Researcher: The target is pyruvate kinase from Bacillota, possibly just one domain of it: MKGIIDRFEGDLAIVELENDKMININIKKLPSEAKEGSVIIIEDEIITIDKEETKKREEHIKKLLDDIFE

The starting design is an 84-residue minibinder: NLGNSRDRQRAMAFIGKAADVSAEINRALRERSASRRELASWEAQVRELERMVEEIGGTSPVVQRMNQGIRQLKAQIEELKALQ

The predicted pose of the binder on its target:
């Protein structure tokens, strides 16, 4: 199951799941490099970052901006 | 950064507005002509773009690129003002 870290509130990461539900995950359960906008994979209580998808999403927005402002 | 749904929507709205403003300003630069009304309109739209970036917040590379683009638009508007 995949989710996207929306924001952090105290010790919790607020995560938007693929089914549009929002869940709270204790930051201690996240990889240390997790940040707002990280795409995460949740399997059997193991949480990993999909670094390739996370990077692709950011690069897409930057490309659109570059196209506008050349 | 801009991976979350809300900030991504804000970024797409920014992109749409920025594209429109940039196209109008680029046309005016090619024609070397802008009315006082057009200049005021573009300045107001740039202020709106600034508010949009503030709503996203943070210092991510995407936000930095947005701010660079805003500075470019401001410089272009000032160039058009100097033609008057």
């Amino acid at each position: 199951m995949k989710g996207i870290i929306d924001r952090f509130e105290g010790d919790l990461a607020i995560v938007e799941l693929e089914n549009d539900k929002m869940i709270n995950i204790n930051i201690k359960k996240l990889p240390s490099e997790a940040k707002e906008g990280s795409v995460i994979i949740i399997e059997d209580e193991i949480i990993t970052i999909d670094k390739e998808e996370t990077k692709k999403r950011e690069e897409h927005i930057k490309k659109l901006l570059d196209d506008i402002f050349e | 950064n801009l991976g979350n749904s809300r900030d991504r929507q804000r970024a797409m709205a920014f992109i749409g507005k920025a594209a429109d403003v940039s196209a109008e300003i680029n046309r005016a630069l090619r024609e070397r002509s802008a009315s006082r009304r057009e200049l005021a309109s573009w300045e107001a739209q740039v202020r709106e773009l600034e508010r949009m970036v503030e709503e996203i917040g943070g210092t991510s590379p995407v936000v930095q690129r947005m701010n660079q683009g805003i500075r470019q638009l401001k410089a272009q508007i000032e160039e058009l003002k100097a033609l008057q």

How does it sit?

Modeller: The structures and binding effects are all predictions and may be mistaken. Binder helices 1 and 3 cover a hydrophobic helical face formed by the target's I61, L64, L65, I68 and F69. Binder R65 forms a salt bridge with target D66, while the N-terminal loop reaches target D6, E36 and R57.

Researcher: The first round is D7L/P61Y. Binder D7 lies near target E36, and P61 grazes target K62. What happens?

Modeller: The pair is expected to enhance affinity greatly and is kept. L7 brushes target I5, D6, E16, E36 and G37, and Y61 rests against target K62. The pose shifts, bringing binder N1 to target E18 and binder L2 to target K2 and G3. Removing a negative charge from acidic surroundings probably helps, though neither swap is isolated.

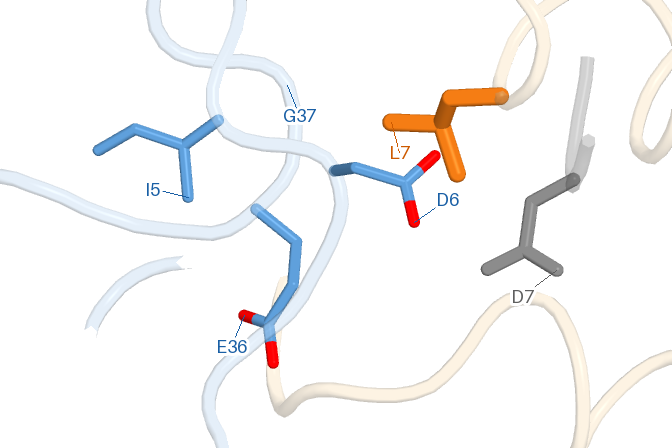
D7L near target I5, D6, E36 and G37, with the old side chain gray, the new orange and target residues blue. Here and below, any dashes link polar atoms that lie close in one sampled model; a bond that most other predictions lack is treated as absent in the text.

Researcher: What about A19R/T59D? A19 sits against target I68, and T59 skims target E36.

Modeller: They are predicted to be very harmful and are dropped. R19 keeps the contact and adds a hydrogen bond to target I68's backbone, but D59 has no stable partner, and binder N1 and R6 lose their bonds to target E18 and E16. An acid near target E36 may be unwelcome.

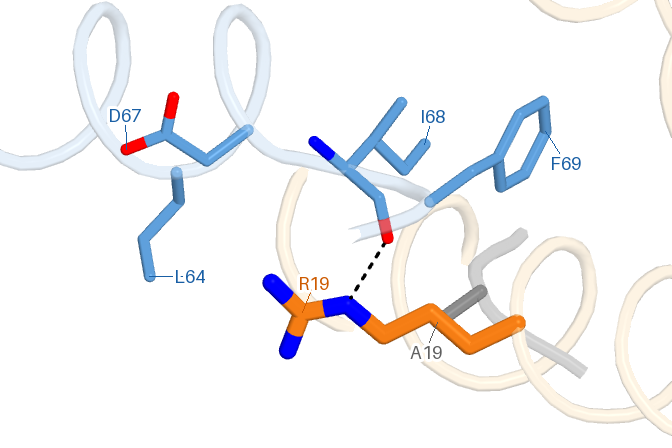
A19R beside target L64, D67, I68 and F69.

Researcher: And L7K/A18W? L7 lightly touches the patch around target E36, while A18 meets target F69.

Modeller: Expected affinity falls sharply, so neither stays. No reliable pose emerges, leaving no contacts to explain why.

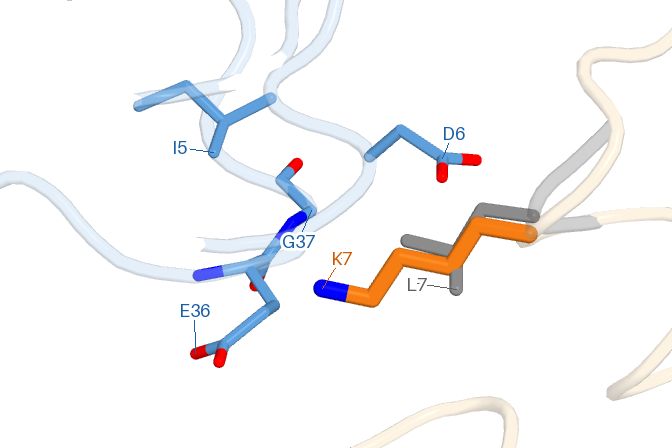
L7K laid onto the earlier pose, near target I5, D6, E36 and G37.

Researcher: Next is A11Q/N26K. A11 only just reaches target I61, and N26 has no lasting contact.

Modeller: This is predicted to be helpful and becomes the best design so far. Q11 packs against target I61, K26 hydrogen-bonds to the backbone of target I68 and E70, and binder S22 also bonds to I68's backbone. Longer reach could help at either position.

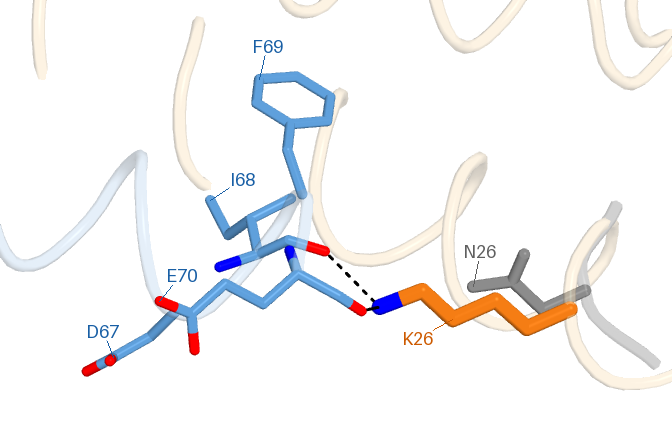
N26K beside target D67, I68, F69 and E70.

Researcher: How does L2D/L7A fare? L2 lies against target G3, I4 and E18, and L7 still skirts target E36.

Modeller: It is expected to reduce affinity greatly and is discarded. D2 retains a backbone hydrogen bond to target R57 but loses the packing, while A7 only brushes target I4, I5 and D6. Lost hydrophobic contact is a likely cause.

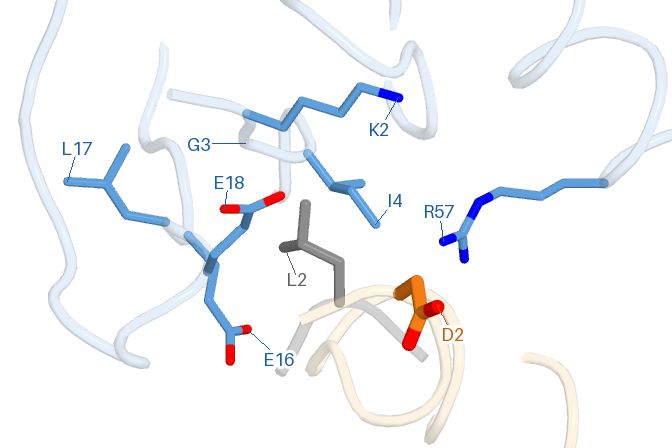
L2D among target K2, G3, I4, E16, L17, E18 and R57.

Researcher: Then comes R8Y/S22M/Y61P. R8 grazes target H60 and I61, S22 bonds to target I68's backbone, and Y61 now lacks a steady partner.

Modeller: These swaps are expected to enhance affinity, and all carry forward. Y8 packs against target I61, binder M22 against target I68 and F69, and the restored P61 against target K35 and E58. The backbones of binder T59 and S60 bond to target E36. Broader packing plausibly helps, but the credit cannot be divided.

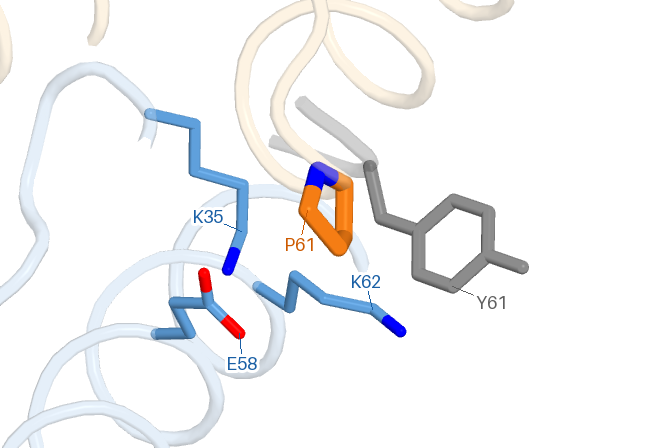
Y61P near target K35, E58 and K62.

Researcher: What of T59N/G69F? T59 has that bond to target E36, and binder G69 scarcely meets target F69.

Modeller: Predicted affinity is about the same, so the pair is not adopted. The new phenylalanine contacts target I68 and F69, but binder F14 loses its packing there and N59 loses the bond. Gains and losses may cancel.

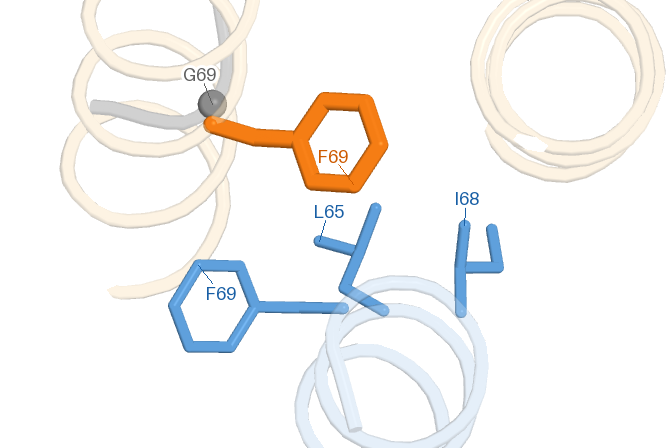
G69F beside target L65, I68 and F69.

Researcher: And R6F/V63L? R6 lies against target E16 and M22, salt-bridges to E16 and bonds to target D20's backbone. V63 brushes target E36.

Modeller: The swaps are predicted to be harmless, with no gain to keep. F6 preserves the packing and a backbone bond to target E16, and L63 remains peripheral. Arginine's charge may be dispensable here.

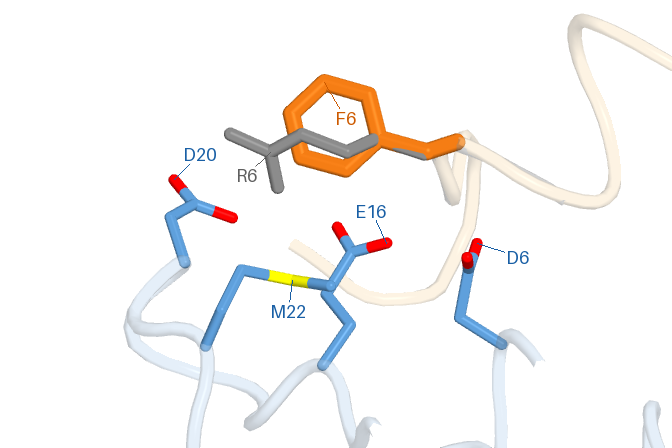
R6F near target D6, E16, D20 and M22.

Researcher: This round is L7S/Y8R. L7 now rests on target E36, and Y8 on target I61.

Modeller: A large loss of affinity is expected, and both are rejected. S7 makes only glancing contacts, while R8 hydrogen-bonds to target H60 but sits near the positive target R57. Lost packing and charge repulsion could both contribute.

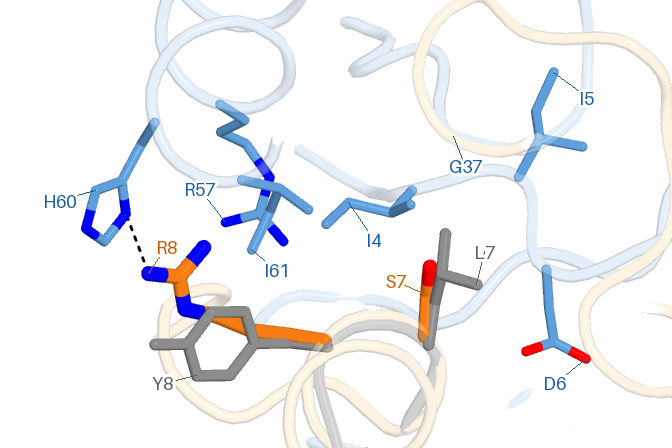
L7S/Y8R near target I4, D6, R57, H60 and I61.

Researcher: What about N1S/A19R/M22S? N1 bonds to target E18 and D20, A19 touches target I68, and binder M22 covers target I68 and F69.

Modeller: The prediction hardly moves, so the best design so far stands. S1 keeps the bond to target D20, R19 packs against target I68, and S22 bonds to that residue's backbone. A19R seems tolerable here, which casts suspicion on T59D in the earlier pair.

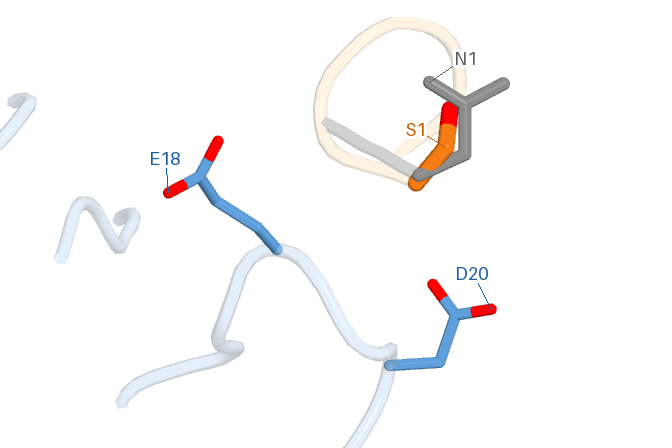
N1S beside target E18 and D20.

Researcher: Next, N1D/L2A/R10N. N1 has those same bonds, L2 nestles among target K2 to I4 and E16 to E18, and R10 salt-bridges to target D6 near target R7.

Modeller: This is expected to reduce affinity and is set aside. D1 and N10 have no stable contacts, and A2 packs only against target I4. Binder R6 moves its salt bridge from target E16 to D6. Any of these changes could be responsible.

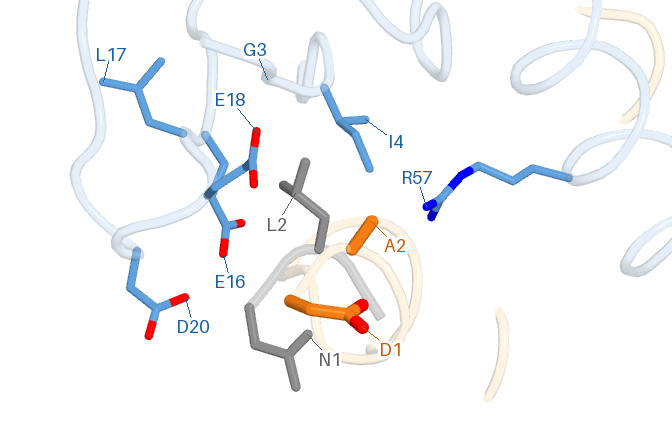
N1D/L2A near target G3, I4, E16, E18, D20 and R57.

Researcher: And N1H/G3N/M22S? N1 bonds to target E18 and D20, binder G3 skims target R57, and binder M22 meets target I68 and F69.

Modeller: They are predicted to be neutral and are not retained. H1 leans on target E18, N3 still skims target R57, and binder S22 and K26 bond to the backbone at the target's C-terminal end. These contacts may offset the lost ones.

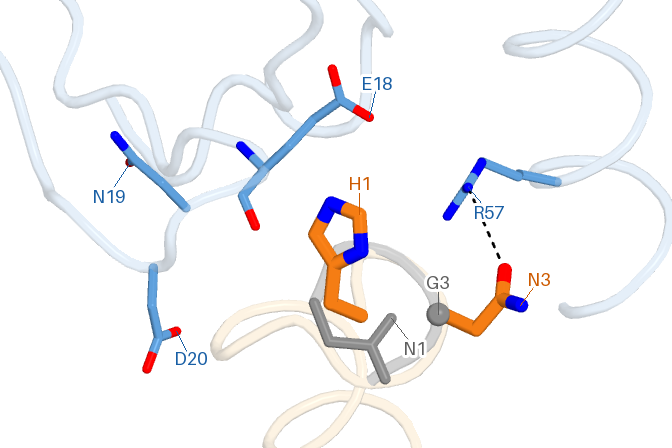
N1H/G3N near target E18, N19, D20 and R57.

Researcher: How about M22Q/L73M/A75S? Binder M22 touches target I68 and F69, L73 touches target F69, and A75 has no regular partner.

Modeller: No real change in affinity is expected, so the design stays as it is. Q22 and M73 reach the same target residues, and S75 remains uninvolved, suggesting some latitude at these positions.

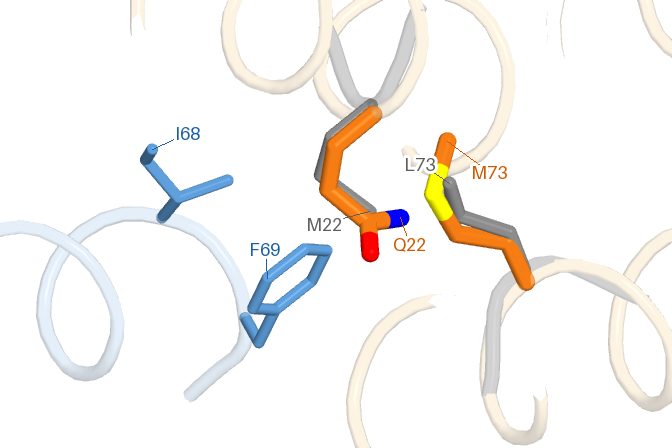
M22Q/L73M beside target I68 and F69.

Researcher: Then R10L/M12Y. R10 pairs with target D6, and M12 rests against target L64.

Modeller: That combination is predicted to be very harmful and is left out. Y12 hydrogen-bonds to target H60 and contacts target I61 and L64, but L10 loses the salt bridge. Binder R6 again switches its bridge from target E16 to D6, so R10 may help organize this region. The bulky tyrosine could also be at fault.

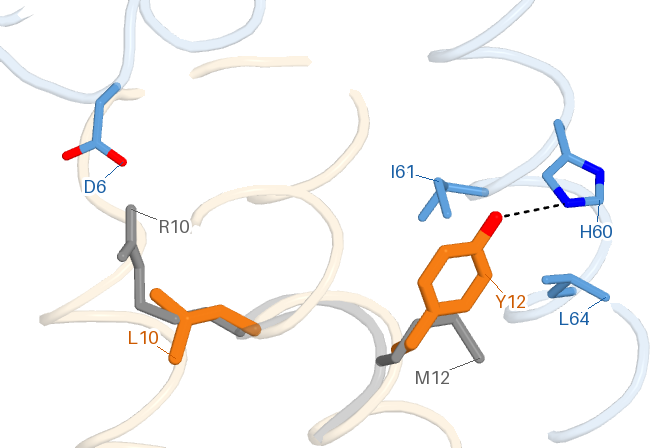
R10L/M12Y near target D6, H60, I61 and L64.

Researcher: What does L7D/M22S/K26Q do? L7 contacts target E36, binder M22 covers target I68 and F69, and K26 now just grazes target I68.

Modeller: Predicted affinity drops steeply, and none is kept. D7 brushes target I4, D6 and G37, S22 bonds to target I68's backbone, and Q26 has no steady contact. Binder T59 and S60 lose their backbone bonds to target E36. Since M22S appears in neutral rounds, returning an acid to this acidic patch is the likelier cause, though K26Q is not excluded.

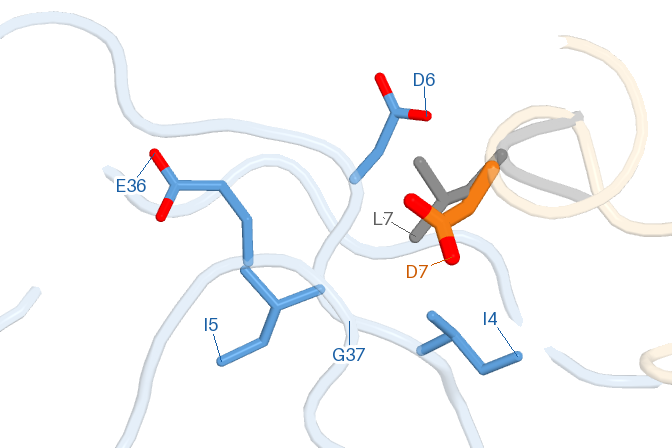
L7D among target I4, I5, D6, E36 and G37.

Researcher: And Q11V/R65Y? Q11 meets target I61, while R65 lies across target L65 and F69 and pairs with target D66.

Modeller: These are predicted to be harmful and are dropped. V11 still contacts target I61, but Y65 packs against target K62 instead of the arginine's partners. Losing that salt bridge and packing may explain the result.

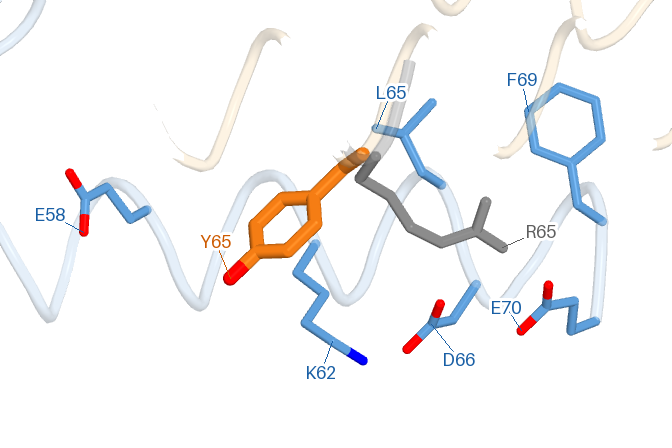
R65Y near target K62, L65, D66 and F69.

Researcher: Which design comes out best overall?

Modeller: The one from round six, carrying D7L/R8Y/A11Q/S22M/N26K, with a confidently modelled interface and far better predicted binding than the start: NLGNSRLYQRQMAFIGKAADVMAEIKRALRERSASRRELASWEAQVRELERMVEEIGGTSPVVQRMNQGIRQLKAQIEELKALQ

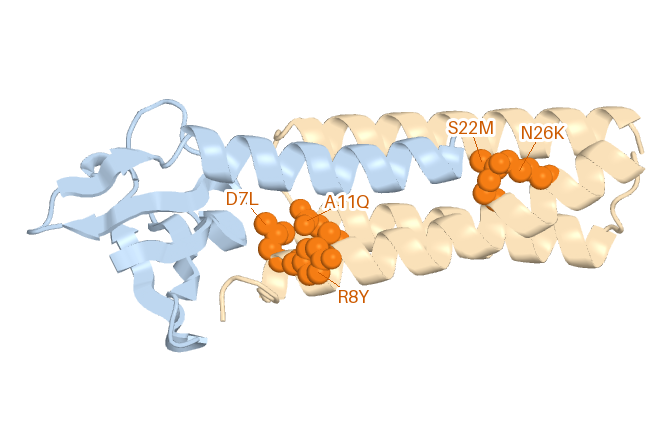
The whole final complex, with the target pale blue, the binder pale orange and side chains that differ from the start as orange spheres.

Researcher: So what does this target want from a binder?

Modeller: The predictions favor broad coverage of its hydrophobic helix. Binder Y8, Q11, M12, F14, I15, A18, V62, M66 and L73 supply mostly nonpolar packing, and R65 adds a salt bridge to target D66. Along the target's strands and nearby loops, they favor leucines at binder positions 2 and 7, arginine at 10 facing target D6, and backbone bonds from 59 and 60 to target E36. Binder positions 1, 6 and 22 appear more accommodating.

Because the swaps come in groups, individual preferences remain inferences. Still, the predictions argue against charged or small residues at binder position 7, shrinking L2, placing acids near target E18 or E36, and giving up the arginines at binder positions 10 and 65.